Fitting a nanobody to the helices of a plasmid stabilization system protein

How do you grip a surface where greasy side chains and charged ones sit side by side? That is the problem posed by our target, a plasmid stabilization system protein from Planctomycetota. The site is mostly helical, with leucines and alanines lying among arginines, a lysine and a glutamate. Every structure and every change in binding here comes from computation, and none has been measured.

Here is the target: MNYQVRVLAKARRDLESILRYIALKSPAGAARLLGRFQAEMKRLEREPYASAVAPEADEVGEEVRHALFRTRAGRTYRAIFVIVGEEVRILRVRGSGQPPVRDWELKE

And here is the starting nanobody: QVQLQESGGGLVQPGGSLRLSCAASGLTISDYYASWYRQAPGKERELVATTGPNGGTTQYADSVKGRFTISRDNAKNTVSLQMNSLKPEDTAVYYCNLFSIRRLRIDQYWGQGTQVTVSS

Predicted complex (target, then binder):
């Protein structure tokens, strides 16, 4: 069974902000990270439940999961998502050192 | 076809000034981050200065703050780097770079470089 992965506007903006910051120091690094994100989105099409429940789930009271992605020498990033029917909705993207996403940041 | 052409490099004495220019053709620079990078022999290419589409994200390497000024002219489709109080350590090939990311796509272009030499 394949899921439809949908990257929501807030998640897209989160990732693009991260990529712009990295690109100022390493354009190649930004391209590599984007490639890793895209590969992880492909995995979520097949195996979204293989991703662990995210720490945010406790506060939100919902089964929020996170998919991890990184470059070999870079930081780990988290794509925070929910599964709704046959759809995987990517809500936000965070770096490993950023504060947990709050309940109101996951709306929409 | 997109092309970036740098100009304005040359030989200058320490304490002198140069103004680099980057002319873009085949695209409109207004939506791009515009940057100058430099590479000295045997060293990695490093960011010197960058400016965002609206000028609001202008940043400089610590080694050039207060001495260099990046500017853009969207009407002329050019990016410039004013370099004052030049030091021998500023000797390098300087490259113009345009970068944007939209809808999770990356567009990036490089010029061929212009030599700056600061020598007594």
């Amino acid at each position: 069974m394949n899921y439809q992965v949908r990257v929501l506007a807030k998640a897209r903006r989160d990732l693009e902000s991260i990529l712009r910051y990295i690109a100022l120091k390493s354009p190649a690094g930004a391209a590599r990270l984007l490639g890793r994100f895209q590969a992880e989105m492909k995995r979520l099409e097949r195996e979204p439940y293989a991703s662990a429940v995210a720490p945010e789930a406790d506060e939100v009271g919902e089964e929020v999961r996170h998919a991890l992605f990184r470059t070999r020498a870079g930081r780990t990033y988290r794509a925070i998502f929910v599964i709704v029917g046959e759809e995987v909705r990517i809500l936000r993207v965070r770096g490993s050192g950023q504060p947990p996403v709050r309940d109101w940041e996951l709306k929409e | 076809q997109v092309q970036l052409q740098e100009s304005g490099g040359g030989l200058v004495q320490p304490g002198g000034s140069l103004r680099l220019s980057c002319a873009a053709s085949g695209l409109t620079i207004s939506d791009y981050y515009a940057s100058w990078y430099r590479q000295a022999p045997g060293k990695e290419r490093e960011l010197v200065a960058t400016t965002g589409p609206n000028g609001g994200t202008t940043q400089y390497a610590d080694s050039v703050k207060g001495r260099f000024t990046i500017s853009r002219d969207n009407a002329k489709n050019t990016v410039s780097l004013q370099m004052n109080s030049l030091k021998p350590e500023d000797t390098a090939v300087y490259y113009c770079n345009l970068f944007s990311i939209r809808r999770l796509r990356i567009d990036q272009y490089w010029g061929q470089g212009t030599q700056v030499t600061v020598s007594s």

We number sequentially along each chain, with no antibody numbering scheme. At the outset, the binder's CDR3 loop makes most of the contact: its F99, I101, L104 and I106 lie along the target's helices, and its backbone hydrogen bonds to target E16 and R20. Binder Y33 rests on target R20, and binder L47 and T50 on target L24. Each trial makes substitutions in the incumbent, the best design so far, and is compared with it.

Our first trial, I to F at position 29 with R to Y at position 102, is worth a look because it is predicted to impair binding. Binder residue 29, in CDR1, has no lasting contact in either form, and residue 102, in CDR3, only grazes target E16 before and after. The contacts don't explain the loss, and we keep the starting design.

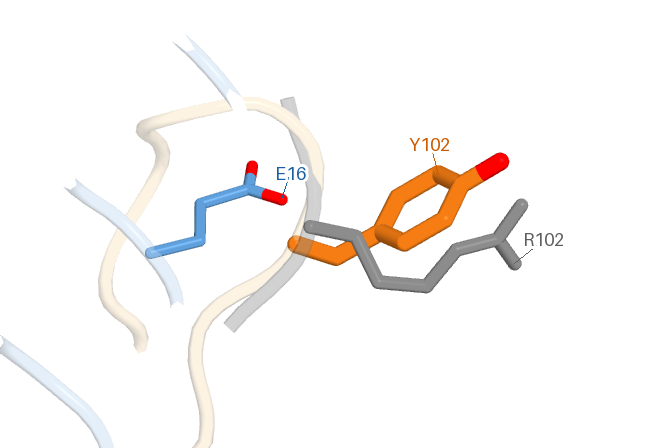
R to Y at position 102 beside target E16, with the old side chain gray, the new one orange and the target's residues blue. In every panel, a dashed line is a polar contact in that particular model; some don't hold up in repeat predictions, and the text doesn't count them.

Q to S at position 59 and F to G at position 99, placed in the incumbent, shift predicted binding sharply for the worse. Binder Q59, in CDR2, only brushes target L24, while F99 presses on target A23. The variant has no reliable pose. Glycine removes a ring and loosens the backbone, a plausible cause, though the substitutions aren't separated.

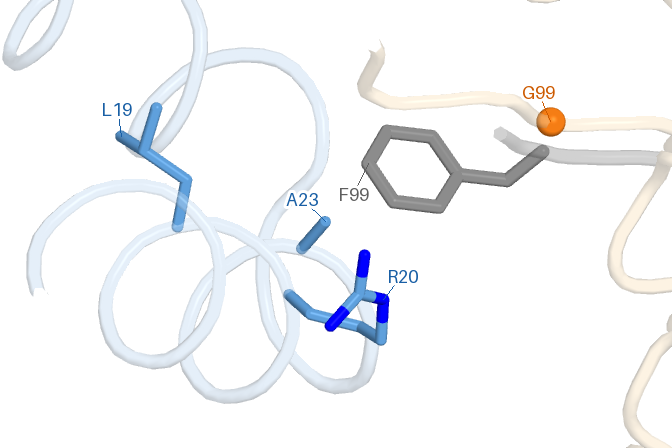
F to G at position 99, with target L19, R20 and A23.

Evaluating L to I at position 104 suggests much poorer binding. Binder L104 lies against target R12, L15 and E16, with a backbone hydrogen bond to E16, and with isoleucine no convincing pose emerges. These side chains are isomers, but isoleucine branches closer to the backbone, so shape probably matters here.

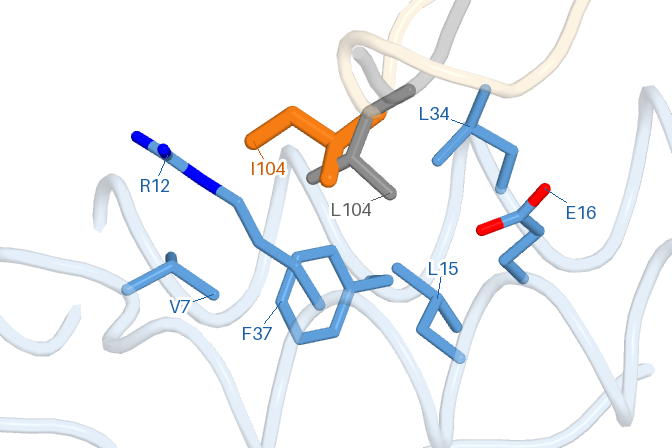
L to I at position 104, among target V7, R12, L15, E16, L34 and F37.

Now consider L to D at position 104 with I to R at position 106, a pair predicted to impair binding severely. Binder L104 covers target L15 and its neighbours, and I106 sits on target A30, A31 and L34. The variant finds no dependable pose. Both substitutions bring charge to nonpolar surface, where shedding water is likely costly.

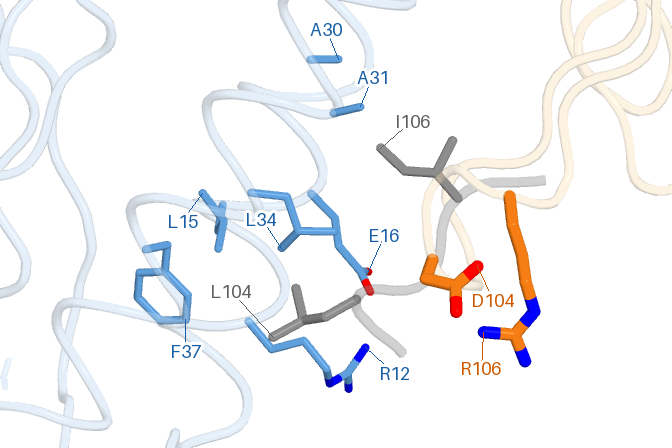
L to D at position 104 and I to R at position 106, laid onto the earlier pose near target L15, E16, A31 and L34.

Put Y to R at position 33 and L to D at position 104 into the incumbent, and modelled binding falls steeply, with no trustworthy pose. The binder's ring on target R20 becomes another positive charge, and the leucine beside target E16 becomes another negative one. Either could repel its neighbour.

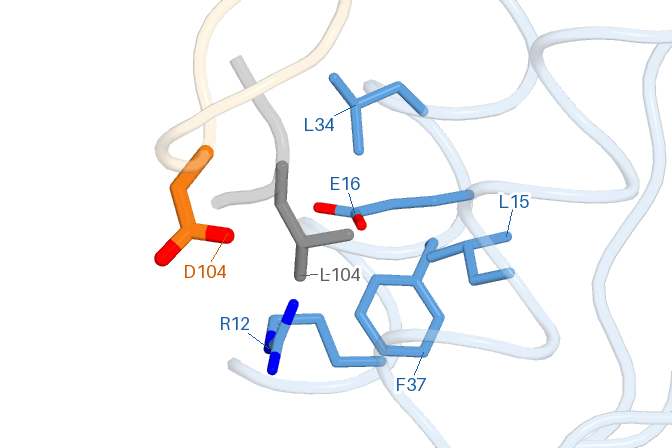
L to D at position 104, laid onto the earlier pose near target R12, L15 and E16.

Assessing T to L at position 50 with I to Q at position 106 points to far poorer binding, and the pose is uncertain. Leucine may crowd the spot where binder T50, in CDR2, meets target L24. Glutamine brings a polar amide to target A30, A31 and L34. We can't apportion the loss, and the starting design remains the incumbent.

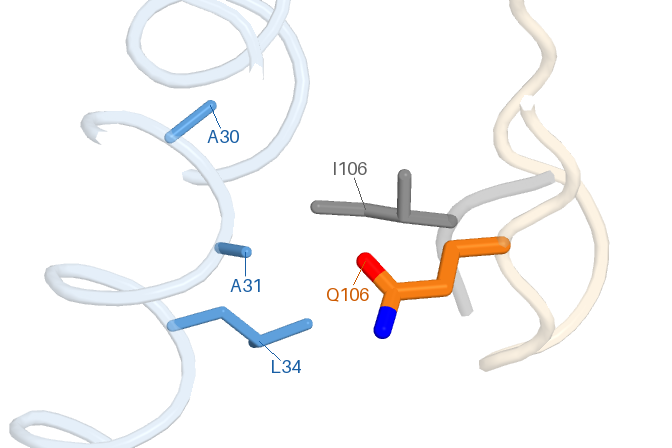
I to Q at position 106, laid onto the earlier pose near target A30, A31 and L34.

S to Y at position 35 deserves a look because it improves predicted binding. The binder's serine, in CDR1, has no steady contact. Tyrosine reaches across, hydrogen bonding to the backbone of target A23 and resting against target P27. Binder T50 also gains a hydrogen bond to the backbone of target L24, and binder Q59 meets target K25. The longer side chain seems to seat this whole edge, and we carry it forward.

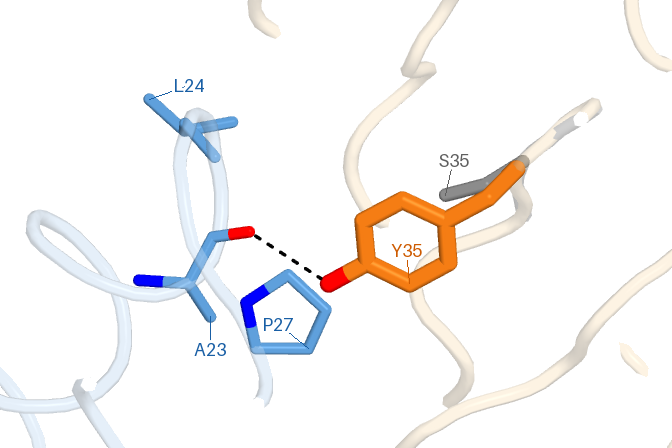
S to Y at position 35, with the old binder laid onto the new pose near target A23, L24 and P27.

T to S at position 57 and Q to R at position 59, introduced together, leave predicted binding about where it was. Binder S57 settles against target L24, which the threonine only skims, and R59 touches target L24 and K25 just as the glutamine does. This part of CDR2 appears tolerant, and the incumbent stays.

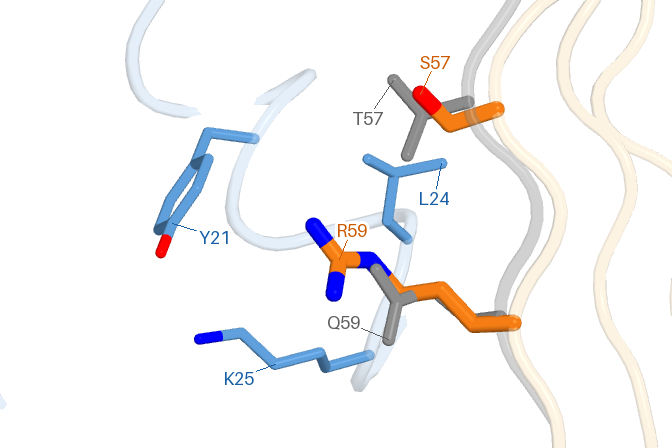
T to S at position 57 and Q to R at position 59, with target Y21, L24 and K25.

The computation for Y to F at position 33 with R to K at position 102 suggests better binding. In the incumbent, binder Y33 touches target R20 and L24 and hydrogen bonds to the R20 backbone. Phenylalanine gives up that bond, keeps both contacts and adds target A23, while residue 102 still only grazes target E16. The ring may matter more than its hydroxyl, though neither substitution is isolated. Both go forward.

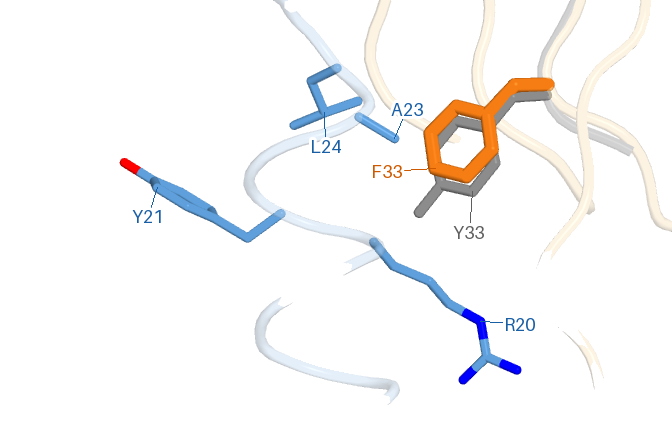
Y to F at position 33, with target R20, Y21, A23 and L24.

Take Y to S at position 35 with R to S at position 103, which is predicted to impair binding greatly. Binder residue 35 loses its hold on target A23 and P27. Residue 103 keeps its hydrogen bond to target E16, which uses the binder's backbone. The visible damage is at 35, although both could contribute.

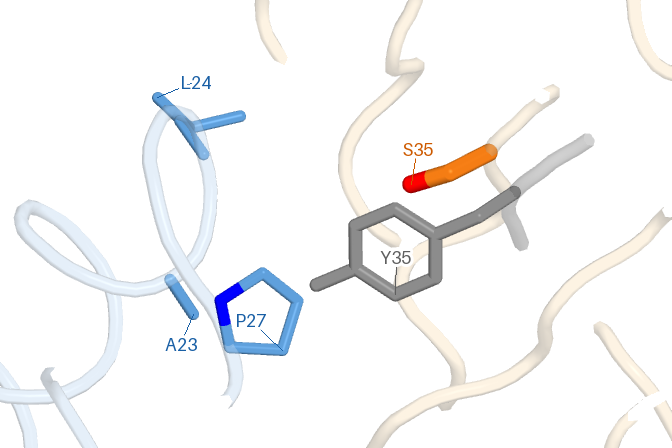
Y to S at position 35, with target A23, L24 and P27.

K to Y at position 102 and L to E at position 104, set into the incumbent, shift expected binding strongly for the worse, leaving no reliable pose. Binder K102 hardly meets the target, but L104 by now touches target L34 as well as R12, L15 and E16. A carboxylate among those leucines, beside another glutamate, is the likelier problem.

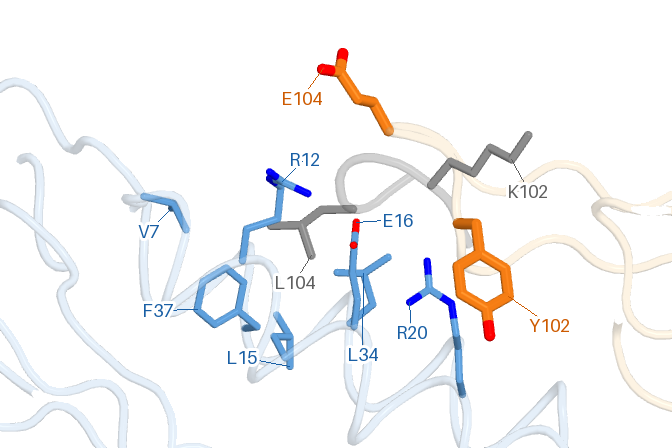
L to E at position 104 and K to Y at position 102, laid onto the earlier pose near target R12, L15, E16 and L34.

Modelling Y to W at position 35 with L to N at position 104 suggests much poorer binding, in a different pose. Binder W35 lies on target L19, R20 and A23, without the tyrosine's hydrogen bond. Binder N104 leaves the leucine's site and merely brushes target V5. With the whole binder moved, we learn little about tryptophan alone.

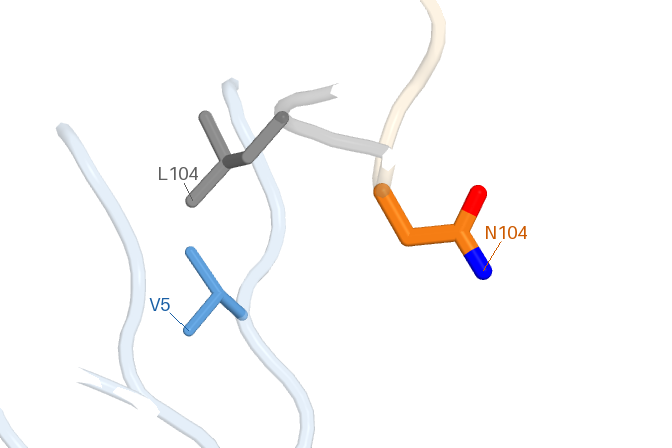
L to N at position 104, with the old binder laid onto the new pose near target V5.

I to T at position 101 merits attention because it is predicted to impair binding severely. Binder I101 touches target L19 and R20, with a backbone hydrogen bond to R20. Threonine keeps only L19, and binder L104 loses its backbone bond to target E16 as well. The larger, nonpolar side chain apparently holds the loop where those bonds can form.

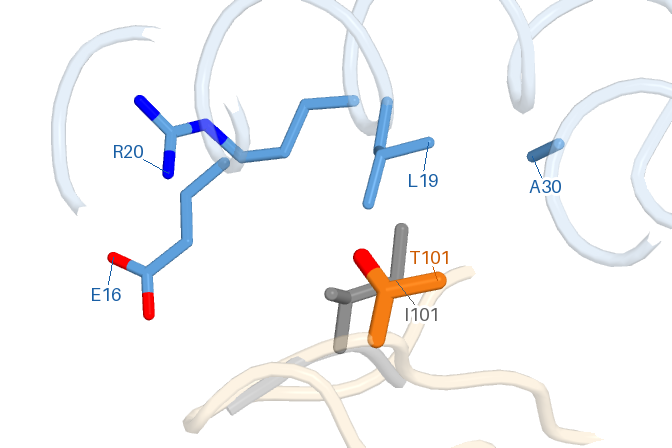
I to T at position 101, with target E16, L19, R20 and A30.

Y to R at position 35 and L to I at position 104, placed in the incumbent, lower predicted binding drastically, and no credible pose remains. The binder loses its ring against target P27 and changes its shape against target L15 and L34. Disturbing both ends of the interface may be more than it can absorb.

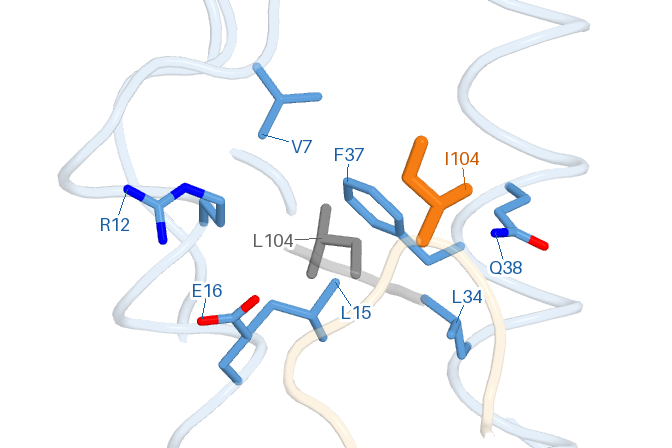
L to I at position 104, laid onto the earlier pose near target R12, L15, E16 and L34.

Evaluating Y to S at position 35 alone suggests far poorer binding. The binder's serine again reaches neither target A23 nor P27. So this substitution is enough for a large loss without any change at 103. Serine has a hydroxyl too, but presumably lacks the length to deliver it.

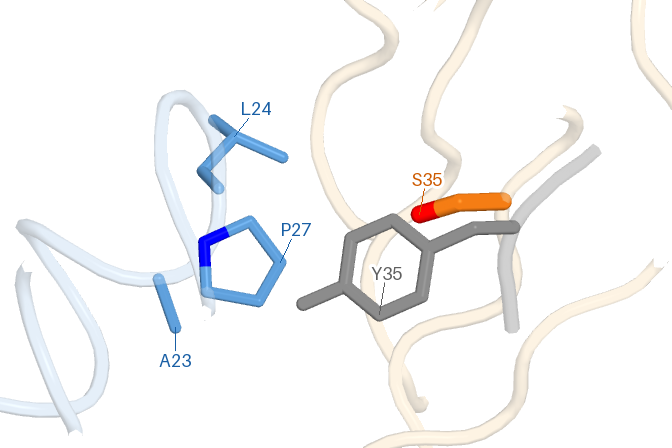
Y to S at position 35, beside target A23, L24 and P27.

Look next at F to D at position 33, which is predicted to impair binding greatly. The binder's ring covers target R20, A23 and L24, whereas aspartate makes no lasting contact, even with that arginine. The neighbours rearrange: binder Y37 takes over target A23 and P27 from Y35, which moves to target L24, and binder L47 loses target K25. The ring seems to keep this face in register.

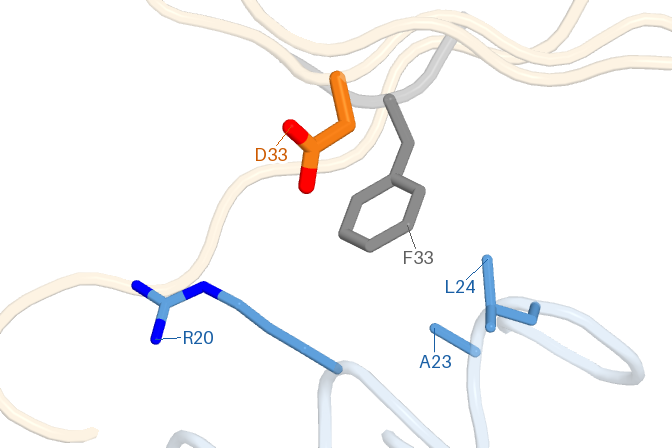
F to D at position 33, with target R20, A23 and L24.

L to I at position 104, made alone in the present incumbent, shifts predicted binding unfavorably, though less than in the starting design. This time there is a pose. Binder I104 keeps target R12 and the backbone bond to E16, but trades L15, L34 and its packing on E16 for V7 and F37, while binder I101 picks up E16. Leucine still appears the better fit.

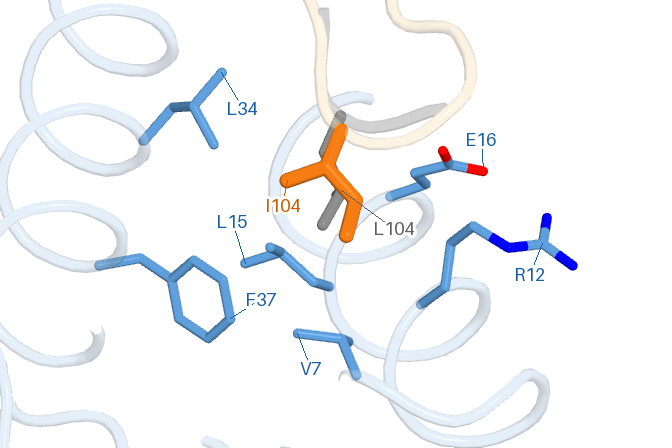
L to I at position 104, with target V7, R12, L15, E16, L34 and F37.

Assessing F to W at position 99 with R to F at position 103 suggests better binding. Binder W99 keeps target A23 and P27 and extends to A30. Binder F103 keeps the backbone bond to target E16 and lies against target R12, where an arginine would bring like charge. Either ring could be responsible, and both are kept.

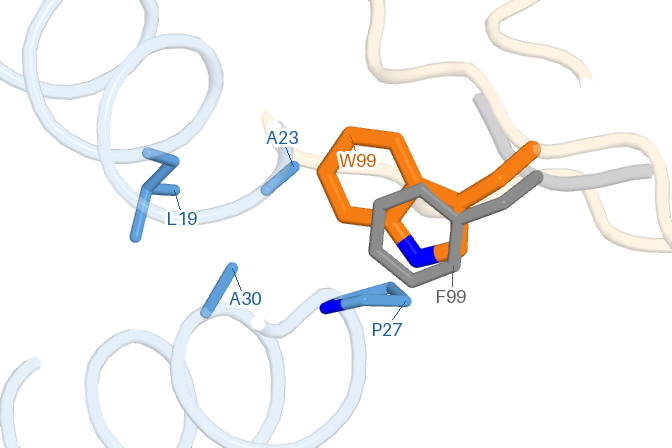
F to W at position 99, with target L19, A23, P27 and A30.

That gives us the best design overall, with a confidently modelled interface and predicted binding far better than at the start. It carries F33, Y35, W99, K102 and F103: QVQLQESGGGLVQPGGSLRLSCAASGLTISDYFAYWYRQAPGKERELVATTGPNGGTTQYADSVKGRFTISRDNAKNTVSLQMNSLKPEDTAVYYCNLWSIKFLRIDQYWGQGTQVTVSS

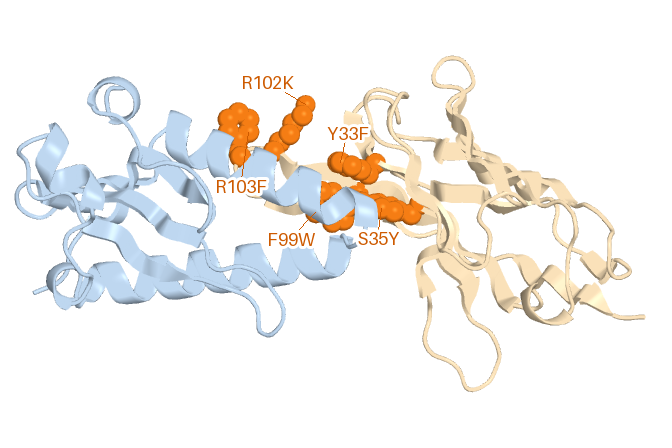
The final complex, with the target pale blue, the binder pale orange and the side chains that differ from the start as orange spheres.

So what does this target want? The predictions favor nonpolar side chains of particular shapes, supported by hydrogen bonds involving the backbone. In the binder's CDR3, they favor isoleucine at 101 against target L19 and R20, and leucine at 104 against target L15 and L34, with the loop bonded to target E16 and R20. In CDR1, they favor tyrosine at 35, reaching target A23 and P27, and an aromatic ring at 33 over target R20, A23 and L24. Large rings at 99 and 103, isoleucine at 106 and threonine at 50 complete the picture, though those positions were only changed in pairs. Binder positions 57 and 59 seem to have some latitude.

The predictions disfavor serine at 35, aspartate at 33, threonine at 101 and even isoleucine at 104. Every pair that puts a polar or charged side chain at 104 or 106 also fares badly. For all the charge on this site, the modelled binder does best by covering its nonpolar surface closely.